The target is a DUF5666 domain-containing protein from Luteitalea.

Target sequence: MRKFMLGVAAATLAFGTGLSAETKTVSGVLVDVTCNTKQGTEKATSEGHADCAASCAKKGSPLAVANDKGIYEVTGAWTENKNAKLIEFAGHKVEATGDVTEKDGKMIIAVSSIKMAH

Starting antibody Fv, numbered sequentially along each chain: VH: QVQLQQPGAELVKPGASVKLSCKASGYTFTKSYIHWVKQRPGRGLEWIGRIRISVDLTKYNEKFKSKATLTVDKPSSTAYMQLSSLTSEDSAVYYCARMTISSYGETDYWGQGTTLTVSS VL: QAVVTQESALTTSPGETVTLTCRSSTGAVTDDDFANWVQEKPDHLFTGLIGGTSNRIPGVPARFSGSLIGDKAALTITGAQTEDEAIYFCALFYDIVWVFGGGTKLTVL

Predicted complex (target, then binder):
């Protein structure tokens, strides 16, 4: 039954064998996506913008973990109820763990857990 | 320069409520948390809760969820803790303490405490 | 739930190095517990010393340092002074909830 190993090997590459579901930990500052886009990561991650990040989070704005490699937009259950579980972390250094994927040229993290970083 | 000013004492009757104040000066009040801590002789310190000032976000020790309510008045740079349905178990010294956003996990400045006496 | 345990009392002498410890009932203390150390001097005078395990709060004398030693958080006073006689509390974060230890009374003779 070696017949399907040849085809499966090629089709496996075509199937996208679950590479997109890799769990990672991403470190950075939890920012408002709009502020980071308009003002750049250095300014959006500064302490002077922590109030803006928290206020925007409370309004339900999209949040991201921002670092030197870019932004990782936060998705999944933690964004429910207008970011209720994320507001406490907004503007802080965090470590977010979850499945990282790329969608439409943007990095996305479906957060399973998040904690304050030191 | 940074100061957290608390009244020295409050005397109240059982069953009443009291609103303890913590007036901040010397820094940007809204860029911080205020923590509240209870001290009774022989019982050490108990963390009551905290409030993130800019968004009025509170977190409470489960033991105190039905006892304490944390609020702020931003224009006066004052944090408040209301204690309800007072009993003799509420007689204690109550402190406020600052934690800044950039120094998460650090309480740097403490108020001198308010001695609350609940007595008939 | 979680219990934070400290030595009830320690005695040292001026010039000596003394280490106070802070143990968690839930396991080893790590940097994720944001160990905090505060000093209480007579008449309810509280001063923050250390936060985030090892970050000395501005204005705190350099003789105070924080660290992890084994499975505990530690406050070390290098070259203790008579004015260091005080009660020292540690606090640990458990999922953003603080739990204080019972405090260590440090005597400096």
């Amino acid at each position: 039954m070696r017949k399907f190993m040849l085809g499966v090997a090629a089709a496996t590459l075509a199937f996208g064998t679950g590479l997109s579901a890799e769990t990672k930990t991403v470190s950075g500052v939890l920012v408002d996506v709009t502020c980071n886009t308009k003002q750049g990561t250095e300014k959006a991650t500064s302490e002077g913008h922590a109030d803006c990040a928290a206020s925007c989070a409370k309004k339900g704005s999209p949040l991201a973990v921002a670092n030197d490699k870019g932004i990782y937009e936060v998705t999944g259950a933690w964004t429910e109820n207008k970011n209720a579980k994320l507001i406490e972390f907004a503007g802080h250094k965090v470590e977010a763990t979850g499945d990282v994927t790329e969608k439409d040229g943007k990095m996305i993290i479906a957060v399973s857990s998040i904690k304050m970083a030191h | 320069q940074v100061q957290l000013q608390q009244p020295g004492a409050e005397l109240v009757k059982p069953g009443a409520s009291v609103k303890l104040s913590c007036k901040a000066s010397g820094y940007t009040f809204t860029k911080s948390y205020i923590h509240w801590v209870k001290q009774r002789p022989g019982r050490g310190l108990e963390w009551i809760g905290r409030i993130r000032i800019s968004v009025d976000l509170t977190k409470y020790n489960e033991k105190f969820k039905s006892k304490a309510t944390l609020t702020v008045d931003k224009p006066s740079s004052t944090a408040y803790m209301q204690l309800s349905s007072l009993t003799s178990e509420d007689s204690a010294v109550y402190y406020c303490a600052r934690m800044t956003i950039s120094s998460y996990g650090e309480t740097d400045y403490w108020g001198q405490g308010t001695t609350l006496t609940v007595s008939s | 739930q979680a219990v934070v345990t400290q030595e009830s009392a320690l005695t040292t002498s001026p010039g000596e190095t003394v280490t106070l410890t802070c143990r968690s009932s839930t396991g080893a203390v790590t940097d994720d517990d944001f160990a905090n150390w505060v000093q209480e001097k007579p008449d309810h005078l509280f001063t923050g010393l250390i936060g985030g395990t090892s970050n000395r709060i501005p204005g705190v004398p350099a003789r105070f340092s924080g660290s992890l030693i084994g499975d505990k958080a530690a406050l070390t006073i290098t070259g203790a002074q008579t004015e260091d006689e005080a009660i020292y509390f540690c606090a640990l974060f458990y999922d953003i909830v603080w739990v204080f230890g019972g405090g260590t009374k440090l005597t400096v003779l």

All structures and outcomes here are computational predictions, and none has been tested by experiment.

## Round 1: heavy-chain 33, light-chain 57

Heavy-chain Tyr33Glu + light-chain Ile57Leu ranks far lower than the starting design. In CDR-H1, Tyr33 packs against target His92 and hydrogen-bonds to it, whereas Ile57 makes no lasting contact. The variant cannot be placed reliably on the target. Loss of the aromatic ring is the likelier cause, though the two mutations are not separated.

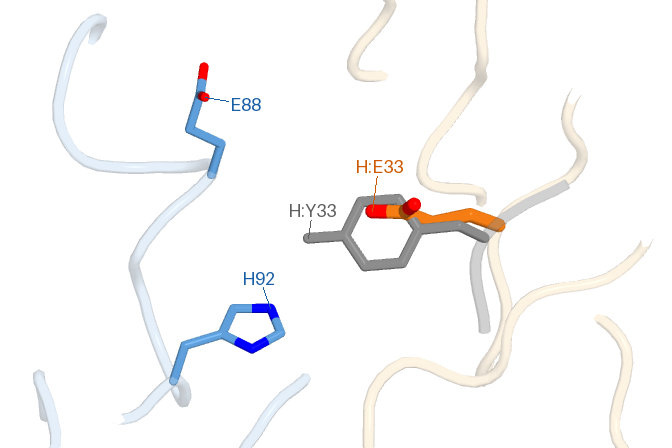
Heavy-chain Tyr33Glu near target Glu88 and His92, with the old side chain gray, the new one orange and the target blue. Here and below, any dashes link polar atoms that lie close in one sampled model; some don't hold up in repeat predictions, and the text doesn't count them.

## Round 2: heavy-chain 33 and 57

Heavy-chain Tyr33Glu + Leu57Tyr is predicted to impair binding severely. Leu57, in CDR-H2, rests against target Ile87 and Glu88, but the model finds no dependable binding mode in which to assess its replacement. Suspicion falls on Tyr33Glu, the mutation shared with round 1.

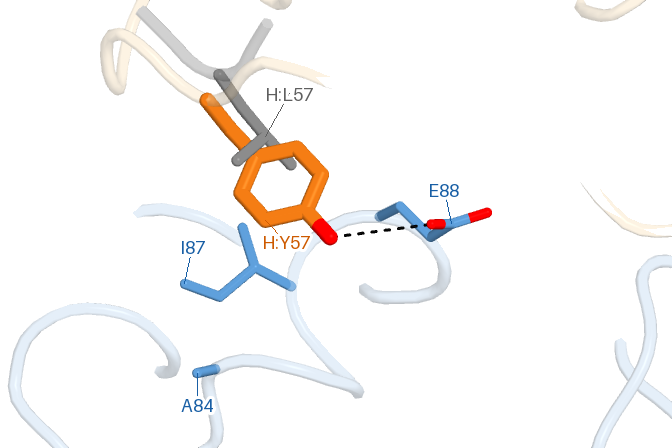
Heavy-chain Leu57Tyr beside target Ala84, Ile87 and Glu88.

## Round 3: heavy-chain 52, light-chain 34

With heavy-chain Arg52Tyr + light-chain Phe34Leu, predicted affinity decreases sharply and the pose becomes uncertain. Arg52 donates hydrogen bonds to the backbone of target Ile87, Glu88 and Ala90, an arrangement that a tyrosine hydroxyl cannot reproduce. Phe34 lies against target Met116 and His118, where leucine would offer less surface. Either loss could matter.

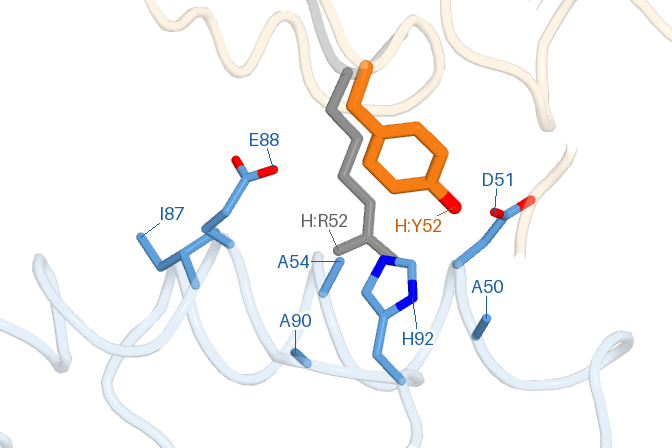
Heavy-chain Arg52Tyr overlaid on the parent pose, among target Ala50, Asp51, Ile87, Glu88, Ala90 and His92.

## Round 4: heavy-chain 33 and 104

Heavy-chain Tyr33Thr + Tyr104Arg is much less likely to bind, by the model. Both tyrosines pack on target His92, and Tyr104, in CDR-H3, also reaches target Met116. No convincing complex emerges, plausibly because neither a short threonine nor a charged, flexible arginine replaces these rings.

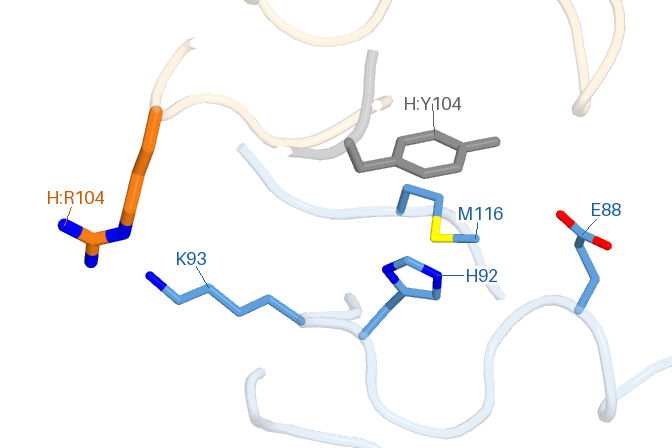
Heavy-chain Tyr104Arg overlaid on the parent pose, near target Glu88, His92, Lys93 and Met116.

## Round 5: heavy-chain 50 and 52

Heavy-chain Arg50Ser + Arg52Asn is predicted to destabilize the complex greatly. Arg50 only grazes target Glu88, while Arg52 holds the neighboring target backbone. Asparagine can donate hydrogen bonds but is probably too short here, and the pair removes positive charge facing an acidic patch. No reliable pose results, and the starting design remains the parent sequence.

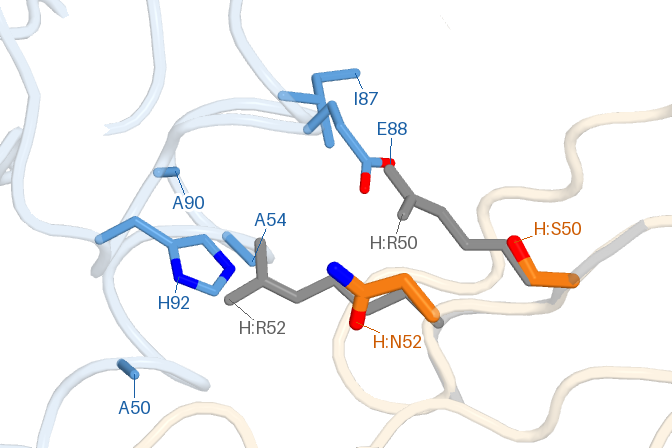
Heavy-chain Arg50Ser + Arg52Asn overlaid on the parent pose, near target Ala50, Ile87, Glu88, Ala90 and His92.

## Round 6: heavy-chain 57, light-chain 97

Heavy-chain Leu57Tyr + light-chain Val97Leu is predicted to improve binding and becomes the parent sequence. Tyr57 keeps the packing on target Ile87 and Glu88 and adds a hydrogen bond to the backbone of target Ala84. Light-chain 97 has no persistent contact before or after.

Nearby, heavy-chain Arg52 trades its backbone bond at target Glu88 for one at Ala50 and gains a salt bridge to target Asp51. Heavy-chain Val55 shifts its packing from target Lys58 to Ser55. Tyrosine seems to suit position 57, which further implicates Tyr33Glu in round 2.

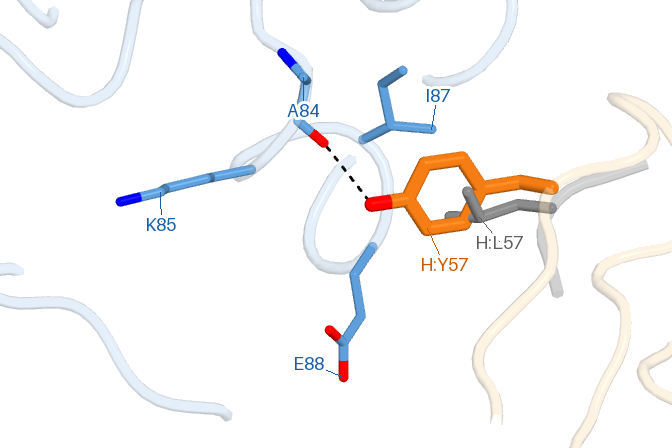
Heavy-chain Leu57Tyr beside target Ala84, Lys85, Ile87 and Glu88.

## Round 7: heavy-chain 102, light-chain 94

Predicted affinity increases with heavy-chain Ser102Gly + light-chain Tyr94His, and both are carried forward. Ser102 packs on and hydrogen-bonds to target Glu47, whereas Gly102 bonds to it through the backbone. Neither residue at light-chain 94 steadily engages the target. Glycine may let CDR-H3 settle more comfortably, but the contacts do not explain the gain.

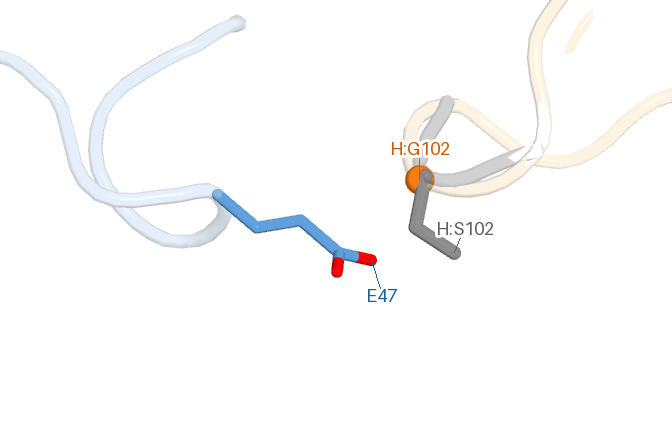
Heavy-chain Ser102Gly next to target Glu47.

## Round 8: heavy-chain 54, 57 and 104

Heavy-chain Ser54Tyr + Tyr57Ile + Tyr104His ranks far below the parent sequence. In the parent, Ser54 hydrogen-bonds to target Asp51, Tyr57 to Ala84 and Tyr104 to Glu88. A ring at 54 may crowd the target helix, isoleucine has no hydroxyl, and histidine has less reach than tyrosine. Without a trustworthy pose, their effects cannot be told apart.

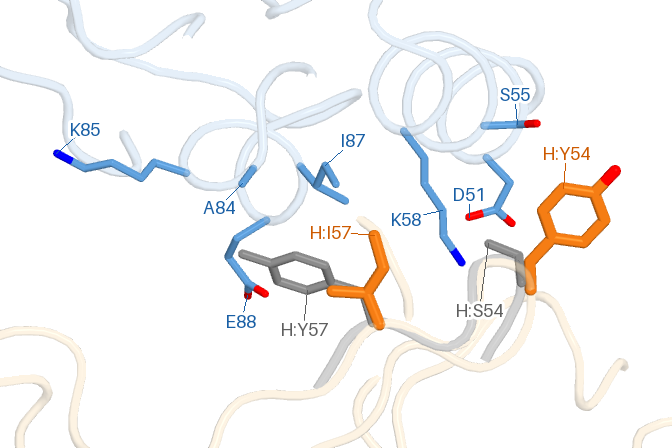
Heavy-chain Ser54Tyr + Tyr57Ile overlaid on the parent pose, near target Asp51, Ser55, Lys58, Ala84, Ile87 and Glu88.

## Round 9: light-chain 34 and 52

By the model, light-chain Phe34Ile + Gly52Leu is far less likely to bind. Phe34 presents a flat face to target Met116 and His118, and Gly52 just brushes that histidine. Branched isoleucine may fit this surface poorly, and leucine may intrude where there was no side chain. The variant's placement is unresolved.

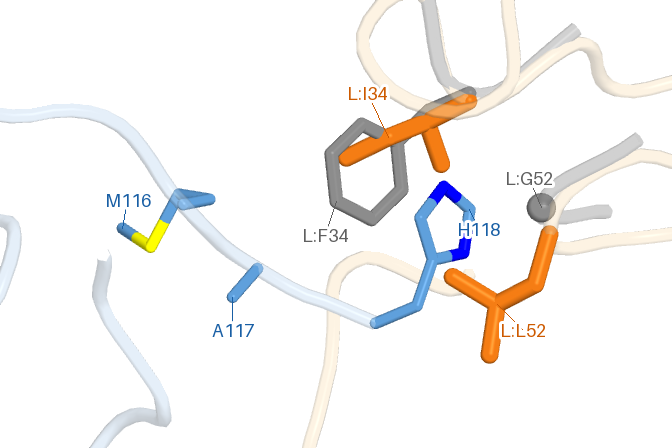
Light-chain Phe34Ile + Gly52Leu overlaid on the parent pose, beside target Met116, Ala117 and His118.

## Round 10: heavy-chain 107 and 108, light-chain 96

Heavy-chain Thr107Asp + Asp108Pro + light-chain Ile96Thr is predicted to stabilize the complex, giving a new parent sequence. In CDR-L3, Thr96 retains isoleucine's packing on target Glu88 and Phe89 and adds a hydrogen bond to Glu88. The heavy-chain mutations make no steady contact, though they could reshape CDR-H3.

Target Glu88 also changes heavy-chain partners, gaining a hydrogen bond from Tyr57 and a salt bridge from Lys59 while losing its bonds to Tyr104 and Arg50. Heavy-chain Tyr33 gains packing on target His92, and Gly102 loses its bond to target Glu47. The reorganized network may account for the gain, but no single mutation can be credited.

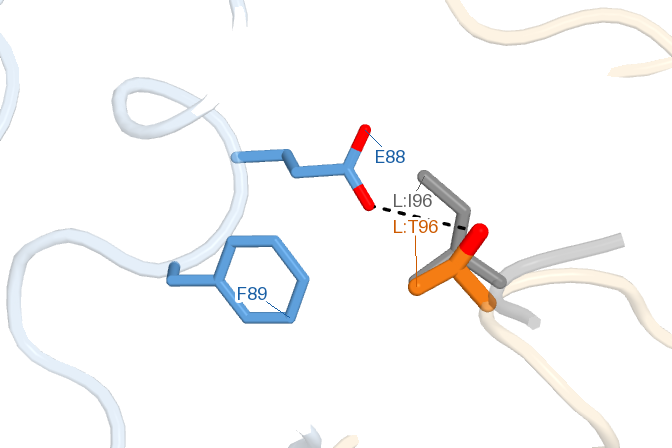
Light-chain Ile96Thr against target Glu88 and Phe89.

## Round 11: heavy-chain 33, 57 and 105

Predicted affinity decreases steeply for heavy-chain Tyr33Ser + Tyr57Ser + Gly105Ser, and no clear binding mode survives. Serine keeps a hydroxyl but probably cannot span the distance from 33 to target His92, or from 57 to target Ala84 and Glu88. It also gives up ring packing. Gly105 contacts target Glu47 only marginally.

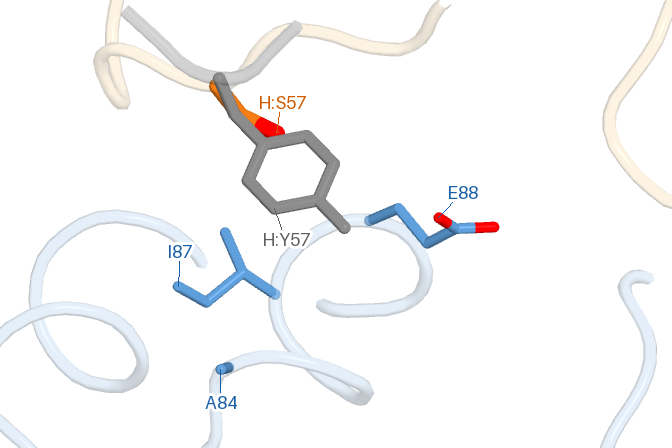
Heavy-chain Tyr57Ser overlaid on the parent pose, near target Ala84, Ile87 and Glu88.

## Round 12: heavy-chain 57, light-chain 31

Heavy-chain Tyr57Leu + light-chain Asp31His ranks lower than the parent sequence. Leu57 still packs on target Ile87 and Glu88 but cannot hydrogen-bond to Ala84 or Glu88. His31 rests on target His118, as the aspartate does.

Heavy-chain Lys31 gains packing on target Asp51, but the salt bridge from heavy-chain Arg52 to Asp51 disappears, as does the bond from light-chain Thr96 to target Glu88. Together with round 6, this suggests that the Tyr57 hydroxyl is useful.

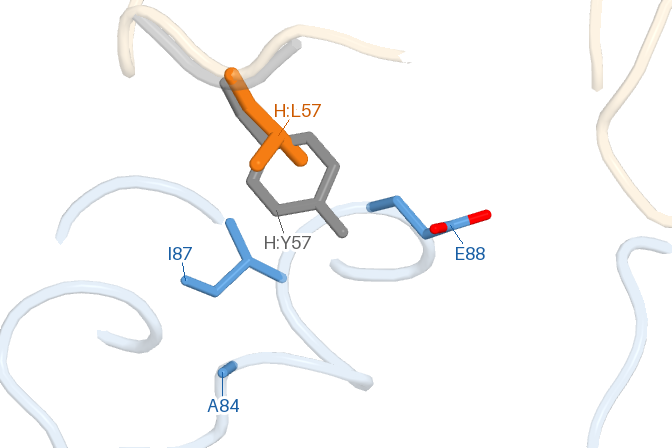
Heavy-chain Tyr57Leu beside target Ala84, Ile87 and Glu88.

## Round 13: heavy-chain 33 and 105

Heavy-chain Tyr33Glu + Gly105Val is predicted to impair binding. This time a pose is obtained, in which Glu33 has no lasting hold on target His92 or any other residue. Val105, like glycine, scarcely reaches target Glu47.

Heavy-chain Arg50 regains its salt bridge to target Glu88, and Tyr104 bonds to the backbone of target Gly91. However, heavy-chain Tyr57 loses its bond to target Ala84, and light-chain Thr96 its bond to Glu88. The missing ring at 33 again seems the likeliest cause.

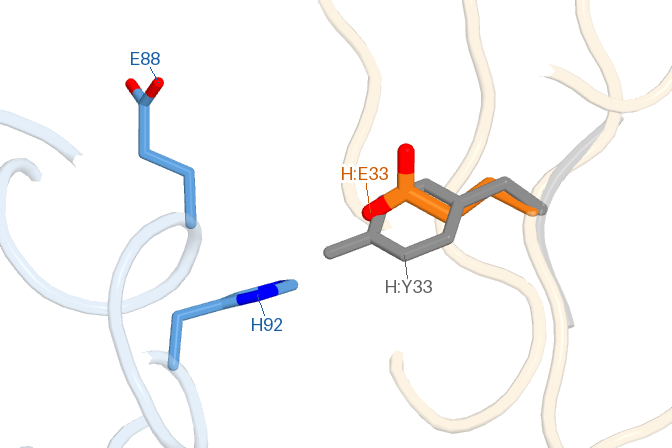
Heavy-chain Tyr33Glu near target Glu88 and His92.

## Round 14: heavy-chain 52, light-chain 93

Heavy-chain Arg52Tyr + light-chain Phe93Trp is predicted to destabilize the complex severely, and the docking is uncertain. Tyrosine lacks the charge that pairs Arg52 with target Asp51 and cannot match its bonds to the backbone of target Ala50, Ile87 and Ala90. Phe93 packs on target Met116, where tryptophan might also be too large.

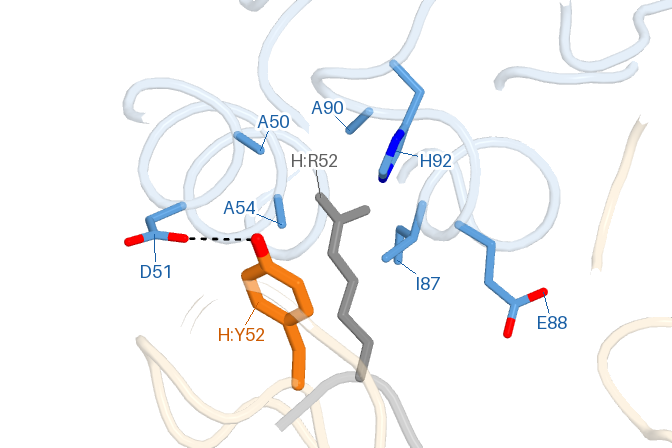
Heavy-chain Arg52Tyr among target Ala50, Asp51, Ala54, Ile87, Glu88, Ala90 and His92.

## Round 15: heavy-chain 31 and 52

Heavy-chain Lys31Ile + Arg52Phe ranks much lower, with no credible pose. Lys31 only skims target Gly48 and Asp51, so Arg52 is probably the greater loss. Phenylalanine brings neither charge nor a side-chain donor to a site lined with carbonyls and a carboxylate.

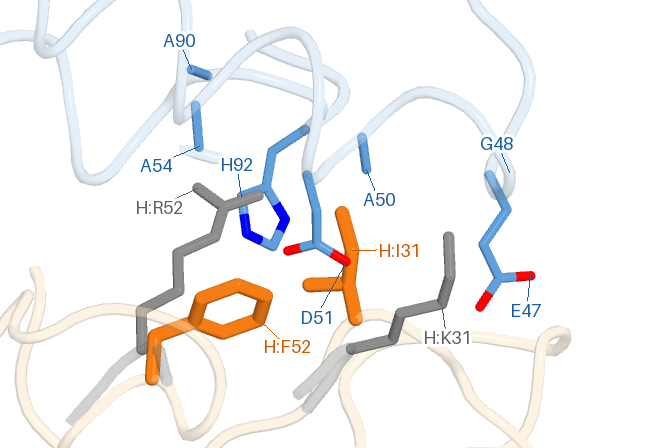
Heavy-chain Lys31Ile + Arg52Phe overlaid on the parent pose, near target Glu47, Gly48, Ala50, Asp51, Ala90 and His92.

## What the predictions favor

The best design comes from round 10. It ranks far higher than the start, and its interface is predicted with confidence. It carries heavy-chain Leu57Tyr + Ser102Gly + Thr107Asp + Asp108Pro and light-chain Tyr94His + Ile96Thr + Val97Leu.

Final sequence: VH: QVQLQQPGAELVKPGASVKLSCKASGYTFTKSYIHWVKQRPGRGLEWIGRIRISVDYTKYNEKFKSKATLTVDKPSSTAYMQLSSLTSEDSAVYYCARMTIGSYGEDPYWGQGTTLTVSS VL: QAVVTQESALTTSPGETVTLTCRSSTGAVTDDDFANWVQEKPDHLFTGLIGGTSNRIPGVPARFSGSLIGDKAALTITGAQTEDEAIYFCALFHDTLWVFGGGTKLTVL

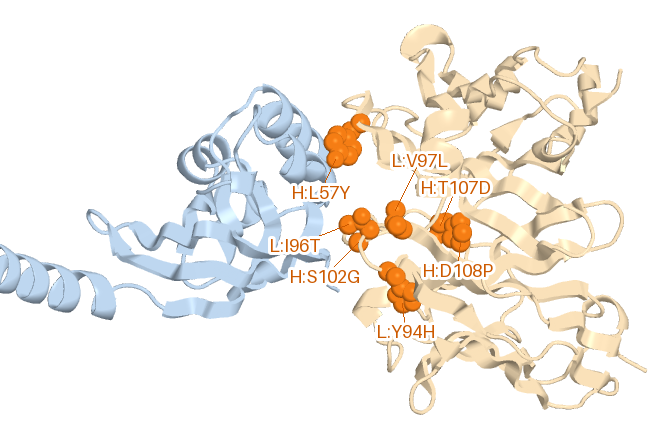
The final complex, with the target pale blue, the binder pale orange and side chains that differ from the start as orange spheres.

The predictions favor a long, cationic hydrogen-bond donor at heavy-chain 52, where arginine joins target Asp51 and the backbone of Ala50, Ile87 and Ala90. Beside it, small heavy-chain Ser54 bonds to Asp51 and Val55 packs on the same helix. Target His92 suits aromatic partners: heavy-chain Tyr33 and Tyr104, the latter also bonding to Asp51, with support from heavy-chain Ser103.

Around target Glu88, the model prefers side chains that both pack and donate hydrogen bonds, namely heavy-chain Tyr57 and Lys59 and light-chain Thr96. At the target's C-terminal end, light-chain Phe34 and Phe93 cover Met116. Light-chain Asp32 pairs with target Lys115, despite lying close to the like charge of target Glu95.

Although every mutation was tested in combination, the predictions consistently disfavor aromatic or short neutral residues at heavy-chain 52 and small or acidic residues at heavy-chain 33. They also argue against losing the tyrosine at heavy-chain 57 and, more tentatively, against replacing the rings at heavy-chain 104 and light-chain 34.